# Tuning a nanobody against a bacterial plasmid maintenance system killer protein

The starting design is a 124-residue nanobody modelled against a mostly helical patch of its target, the bacterial plasmid maintenance system killer protein.

Target sequence: MIRSWRNAASRKLWEGHPSNQFRGLDVEAAIDLLLALNAAKTLQDLSPLRSVGLHKLKGERSKQWAMTVNDRWRICFEFRKGDAFDVEIVDYHKG

Starting nanobody: QWQLVESGGGLVQAGGSLRLSCTASGRTSSIKVMGWYRQTAGNEREWVAYILSSGLTLYADSVKGRFTISRDNAKNTVYLQMNSLKPEDTAVYYCAASDDRRIILNNNLEFASWGQGTPVTVSS

Here is the predicted structure of the unmutated complex.
């Protein structure tokens, strides 16, 4: 279950109020992935979604996992014991 | 605005399998979520599984690992494959559809369309 958000823009998108900073984001796909994340009890509940590219991040985000929404847009989160924390919609810079 | 027709229910022994089908007609391109609910006598309908227009699937804890929801877009049909059935799975199973995927956030029963139900009995 989603327990916390990294920023207000990501939370407001979940609540149905997407910010104009999410230019090019597939908002419906993002909400579907967030719904799947909210329902997940284990990371394996997300793994059947082959196209989402679930993977652990490196460096400063090494505690985080990511799923791809579209293009360079991602959902990043920490996942512990069935709960998701610091959920964030992130534009992974091209190039 | 959509008509939903369920089939595939019946009597099965514990440990057995059934496959339920739900065929949608009407303006099916507007459907954002379809799902299965079940109801026993004297109780409220309970959520079983959802499939979103993106293809994402969600399951109630009581059925995870045993039930699989899937979709055949060419037939406008959603399936519920029920394996390792238990007597507590005995219920009337209902198909539901909505044009608002957020309806699933609170397990809402205000789906826009419901099927008539297909009974499933699992004998011990």
């Amino acid at each position: 279950m989603i327990r916390s958000w990294r920023n207000a823009a990501s939370r407001k998108l979940w609540e149905g109020h997407p910010s104009n900073q999410f230019r090019g984001l597939d908002v419906e796909a993002a909400i579907d992935l967030l719904l799947a994340l909210n329902a997940a009890k284990t990371l394996q509940d997300l793994s059947p979604l082959r196209s989402v590219g679930l993977h652990k991040l490196k460096g400063e985000r090494s505690k985080q996992w990511a799923m791809t929404v579209n293009d360079r847009w991602r959902i990043c989160f920490e996942f512990r014991k069935g709960d998701a924390f610091d959920v964030e919609i992130v534009d992974y810079h091209k190039g | 605005q959509w008509q939903l027709v369920e089939s595939g229910g019946g009597l099965v022994q514990a440990g057995g399998s059934l496959r339920l089908s739900c065929t949608a007609s009407g303006r099916t391109s507007s459907i954002k979520v379809m799902g299965w609910y079940r109801q026993t006598a004297g109780n409220e309908r309970e959520w079983v599984a959802y499939i979103l227009s993106s293809g994402l699937t969600l399951y109630a804890d009581s059925v995870k690992g045993r039930f699989t929801i899937s979709r055949d877009n060419a037939k406008n049909t959603v399936y519920l494959q029920m394996n390792s059935l238990k007597p507590e799975d005995t219920a009337v199973y209902y198909c539901a559809a909505s044009d608002d995927r957020r309806i699933i956030l609170n397990n809402n029963l205000e789906f826009a369309s419901w099927g008539q139900g297909t009974p499933v009995t699992v004998s011990s």

All structures and binding outcomes here come from computation, and none has been measured. Residues are numbered sequentially along each chain, without an antibody numbering scheme.

In the nanobody's CDR2 loop, L52, S54 and L56 gather around target D32, with S54 forming a hydrogen bond to it. Binder L56 also reaches target L33 and L49, and binder L58 rests on target A36. In CDR3, R101 forms salt bridges with target E28 and D32, while I104 and L105 lie against target L35, with L105 also meeting target W14. CDR1 residue K32 pairs with target E28, and framework residues D61 and K64 meet target K41 and D45, respectively.

Each round mutates the reference, meaning the best nanobody so far.

## Round 1: R101Y+R102L+L105F

R101Y+R102L+L105F is predicted to bind far worse than the starting design. Binder R101 loses the charge that pairs with target E28 and D32, R102 gives up a glancing contact near target W14, and L105 becomes a bulkier ring. The variant has no reliable pose, and the three effects cannot be separated.

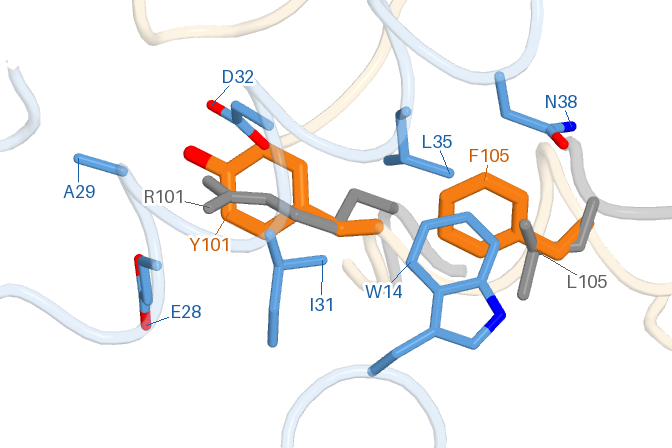
R101Y and L105F are overlaid on the earlier pose near target W14, E28, D32 and L35, with old side chains gray, new ones orange and target residues blue. Throughout, dashed lines are the polar contacts of just the one model drawn; the text goes by what most predictions agree on, which may be fewer bonds.

## Round 2: L56R+R102L+I104M

With L56R+R102L+I104M, predicted binding is much worse. Binder L56 touches target L33 and L49, a greasy patch that may suit a charged arginine poorly despite the nearby acid D32. Binder I104, on target L35, changes too, as does R102. The new contacts are too uncertain to single out a cause.

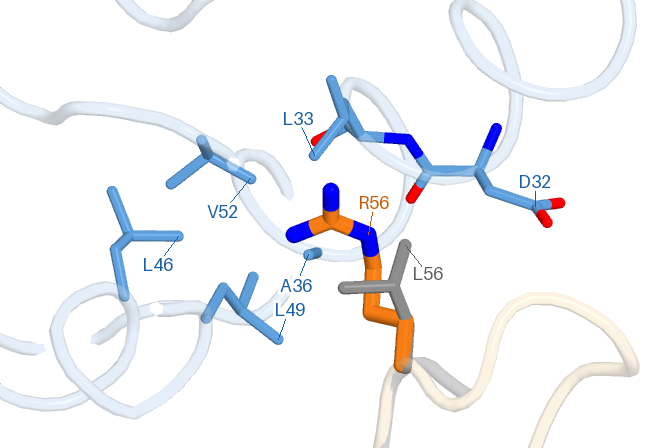
L56R is laid onto the earlier pose beside target D32, L33 and L49.

## Round 3: L58M+R101H+I104W

The combination L58M+R101H+I104W is predicted to bind far worse. Histidine is shorter than arginine and mostly neutral, so it is unlikely to keep binder R101's salt bridges. Methionine and tryptophan also reshape the surface facing target A36 and L35. Any of these could matter, as no dependable complex emerges.

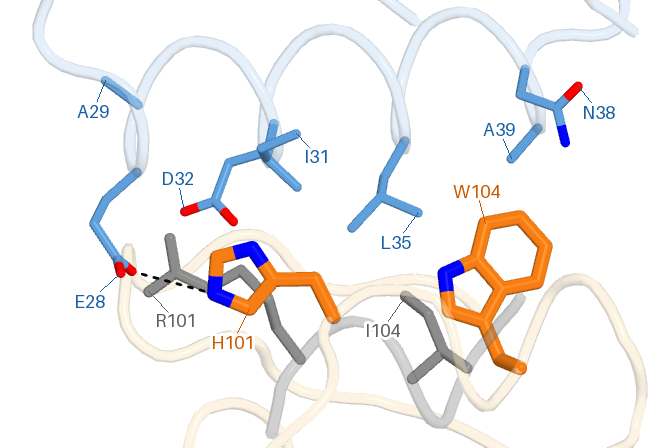
R101H and I104W are shown with target E28, D32, L35 and N38.

## Round 4: S54R+L56H+R102L

S54R+L56H+R102L gives a large drop in predicted binding. Binder S54, a small hydrogen-bond partner for target D32, becomes long and charged, while binder L56 becomes polar. Arginine could in principle pair with the aspartate, but there is no trustworthy pose to support that idea.

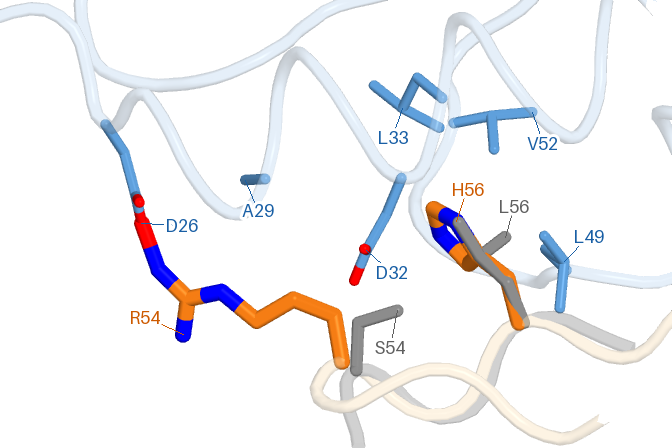
S54R and L56H appear beside target A29, D32, L33 and L49.

## Round 5: L56H

Alone, L56H is predicted to bind worse. Its placement is uncertain, but a polar ring probably replaces leucine poorly against target L33 and L49. The loss is smaller than in round 4, suggesting that S54R, R102L or both add harm there.

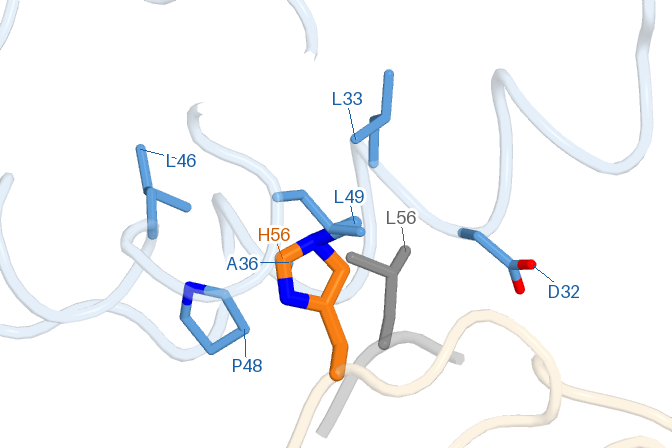
L56H is shown among target D32, L33, A36 and L49.

## Round 6: L52F

L52F is predicted to bind better and becomes the reference. Leucine at this CDR2 position touches only target D32, whereas phenylalanine keeps that contact and reaches target L35. The ring plausibly helps by covering more of a hydrophobic side chain that binder I104 and L105 already touch.

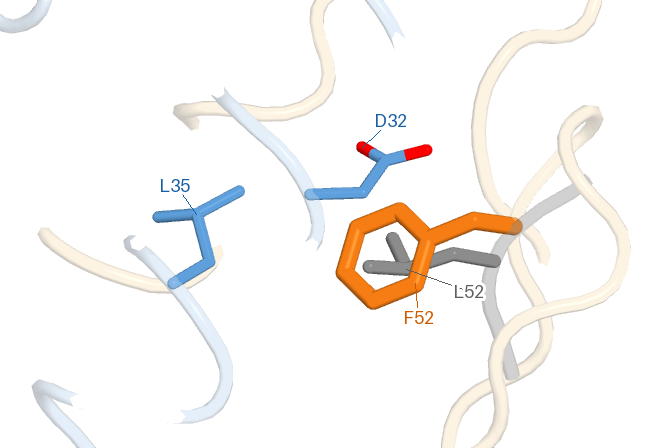
L52F is shown next to target D32 and L35.

## Round 7: S53N+L58W+R101Y

Adding S53N+L58W+R101Y makes predicted binding far worse than that of the new reference. Binder S53 has no lasting target contact to lose, but L58W puts a large ring where leucine meets target A36, and R101Y again removes a positive charge. The variant cannot be placed reliably.

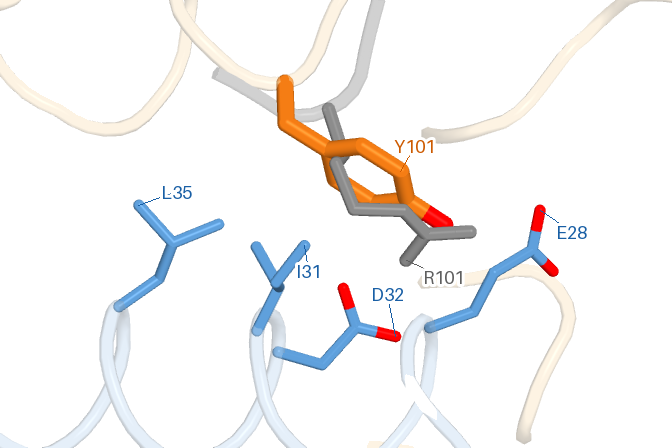
R101Y is superimposed on the earlier pose near target E28, I31, D32 and L35.

## Round 8: R101Y

R101Y by itself is predicted to bind far worse. In the reference, this arginine lies along target I31 and L35 and forms salt bridges with both E28 and D32. Tyrosine offers packing surface but no charge, and the model no longer settles on a pose. Lost charge pairing is a likely reason, and this mutation could be enough to account for rounds 1 and 7.

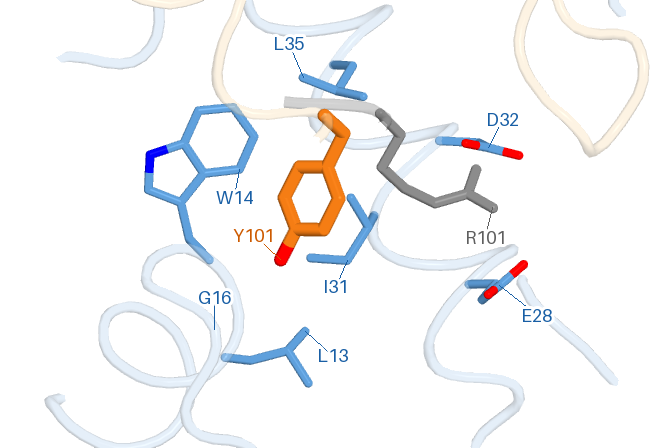
R101Y is drawn with target W14, E28, I31, D32 and L35.

## Round 9: S54T

Predicted binding improves with S54T, which joins L52F in the reference. Threonine keeps serine's hydrogen bond to target D32 and adds packing against target E28 and A29. Its extra methyl group seems to extend the contact without sacrificing the hydroxyl.

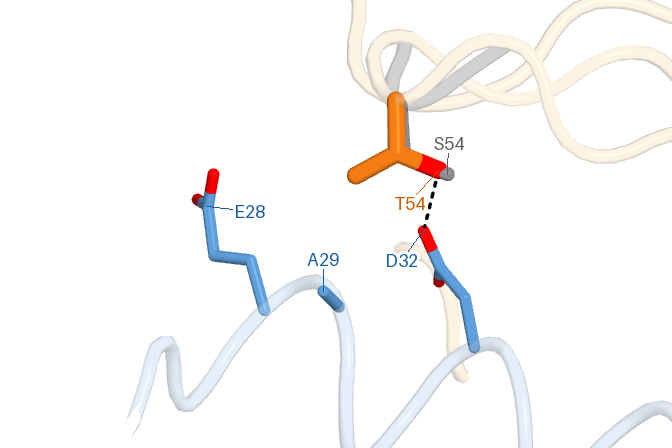
S54T is shown beside target E28, A29 and D32.

## Round 10: F52Y+L58D+R102S

F52Y+L58D+R102S is predicted to bind much worse. In the current reference, binder R102 hydrogen-bonds to the backbone of target L13 and W14 and touches I31, a reach serine probably lacks. L58D puts a charge where leucine meets target A36, and F52Y adds a hydroxyl to the ring on target D32 and L35. Without a credible pose, all three remain suspects.

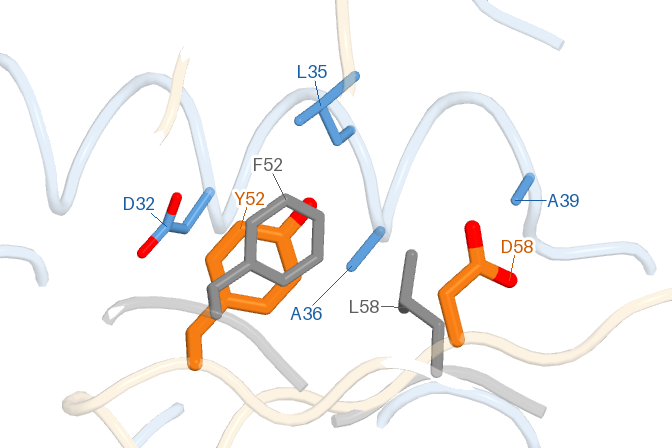
F52Y and L58D appear with target D32, L35, A36 and A39.

## Round 11: T54I

For T54I, the prediction is far worse binding. Isoleucine still touches target A29 and D32, but the hydrogen bond to D32 and the contact with E28 disappear. Both threonine and isoleucine branch at the beta carbon, so the missing hydroxyl is the likeliest cause, though added bulk may contribute.

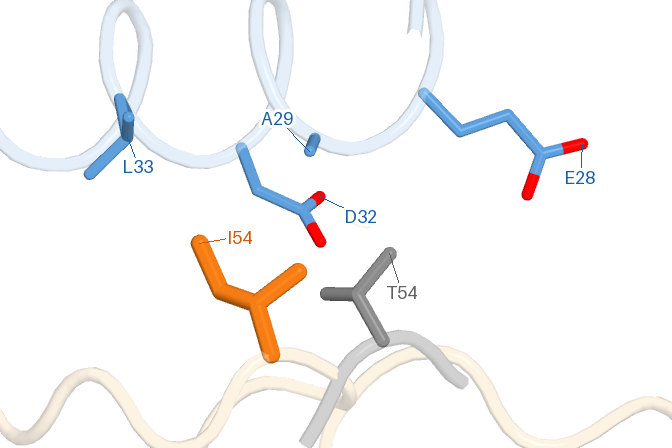
T54I is shown with target E28, A29, D32 and L33.

## Round 12: L58F

L58F is predicted to bind far worse. Binder L58 sits against the small target A36, and the phenylalanine variant finds no convincing pose. A rigid ring may not fit this close to the helix, which would also be consistent with the L58W variant in round 7.

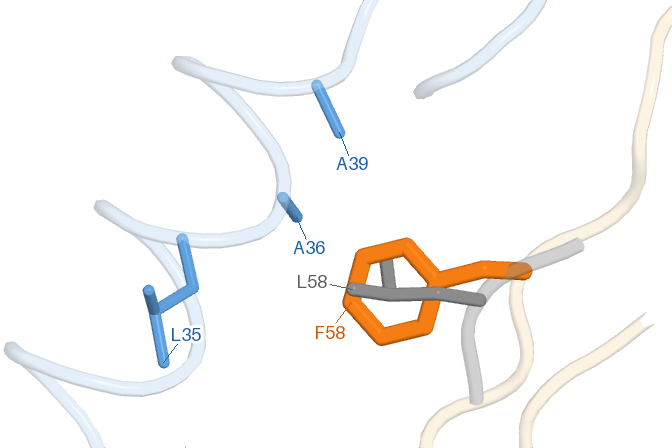
L58F is drawn near target L35, A36 and A39.

## Round 13: T54S+L56I+L58I

Together, T54S+L56I+L58I are predicted to bind better, so the reference now carries L52F+L56I+L58I, with serine restored at position 54. Binder S54 keeps the hydrogen bond to target D32 and the contact with A29, but lets go of E28. Binder I56 meets the same residues as leucine, while I58 extends from target A36 to L35 and A39. That broader packing is a plausible source of the gain, although L58I is not tested alone.

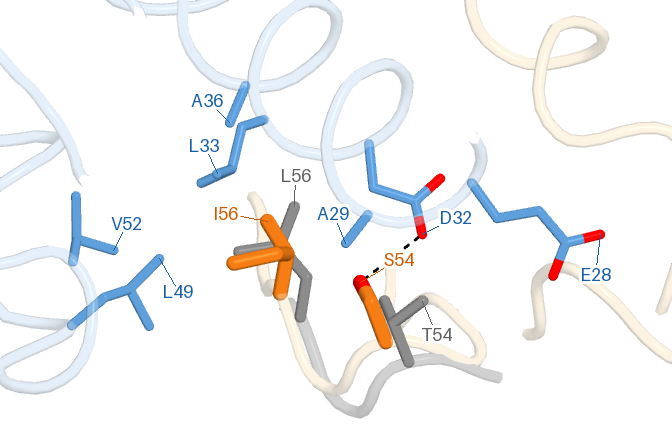
L56I and T54S are shown with target A29, D32, L33 and L49.

## Round 14: F52Y

On its own, F52Y makes predicted binding far worse. Tyrosine still lies against target D32 and L35, but binder R101 loses its packing on D32 and binder I104 its packing on L35. The added hydroxyl may disturb how CDR3 sits, a reminder to inspect a mutation's neighbours too.

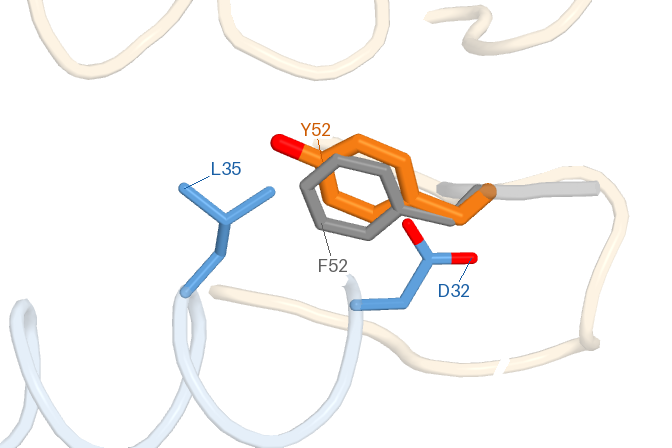
F52Y appears beside target D32 and L35.

## Round 15: S54T

This time S54T is predicted to bind about as well as the reference, which keeps its serine. Threonine regains target E28 and retains the hydrogen bond to D32. Serine already touches target A29 in this background, perhaps leaving less to gain than in round 9.

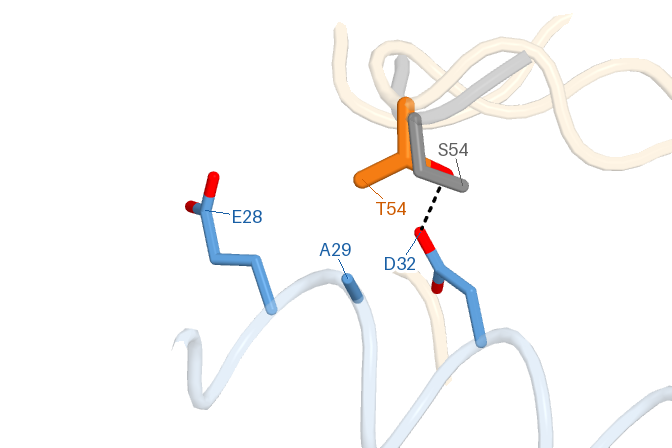
S54T is drawn against target E28, A29 and D32.

## Round 16: E110A

E110A leaves predicted binding essentially unchanged and is not kept. Neither glutamate nor alanine at this CDR3 position makes a persistent target contact, which probably explains why removing the charge matters so little.

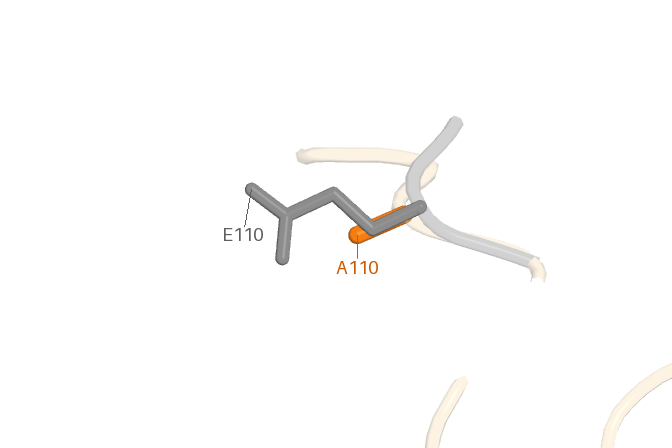
E110A is shown with no target residue close enough to draw.

## Round 17: S54T+N107P+E110A

S54T+N107P+E110A is predicted to bind about the same, so the reference stands. Binder positions 107 and 110 make no steady target contact before or after. Binder T54 picks up target E28 while binder I56 loses target L49, changes that may be minor or may offset each other.

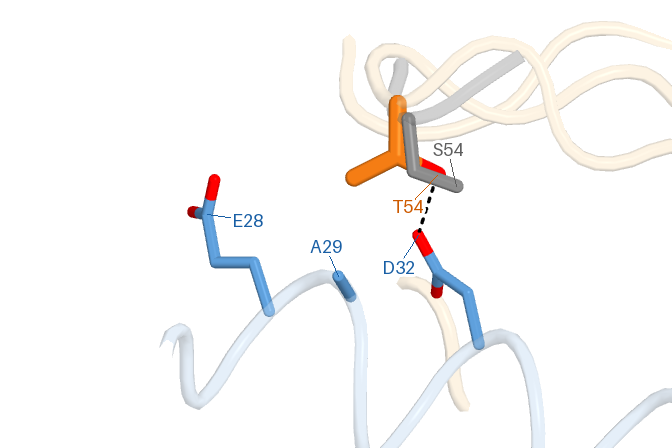
S54T appears alongside target E28, A29 and D32.

## The final design and what this target wants

The best design is the round 13 nanobody, L52F+L56I+L58I. It is predicted to bind far better than the start, with a confidently modelled interface.

Final sequence: QWQLVESGGGLVQAGGSLRLSCTASGRTSSIKVMGWYRQTAGNEREWVAYIFSSGITIYADSVKGRFTISRDNAKNTVYLQMNSLKPEDTAVYYCAASDDRRIILNNNLEFASWGQGTPVTVSS

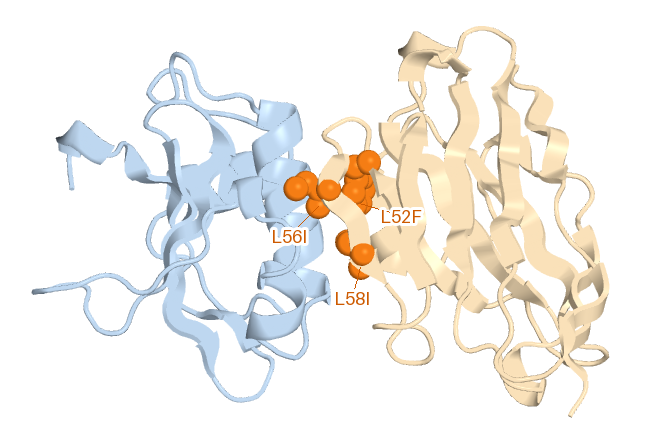
The whole final complex shows the target in pale blue and the binder in pale orange, with side chains that differ from the start as orange spheres.

The predictions favor a binder that satisfies the target's acidic E28 and D32 while covering the hydrophobic surface around L33, L35 and A36. For the acids, that means arginine at binder position 101 and a small hydroxyl side chain, serine or threonine, at 54. For packing, it means phenylalanine at 52 and branched aliphatic residues at 56 and 58, where the best design has isoleucines. Binder K32, D61, K64, R102, I104 and L105 supply further contacts, though none is tested individually.

The single mutations to avoid, by these predictions, are tyrosine at binder position 101 or 52, isoleucine at 54, histidine at 56 and phenylalanine at 58. The changes tried at 107 and 110, which lack steady target contacts, bring no predicted gain.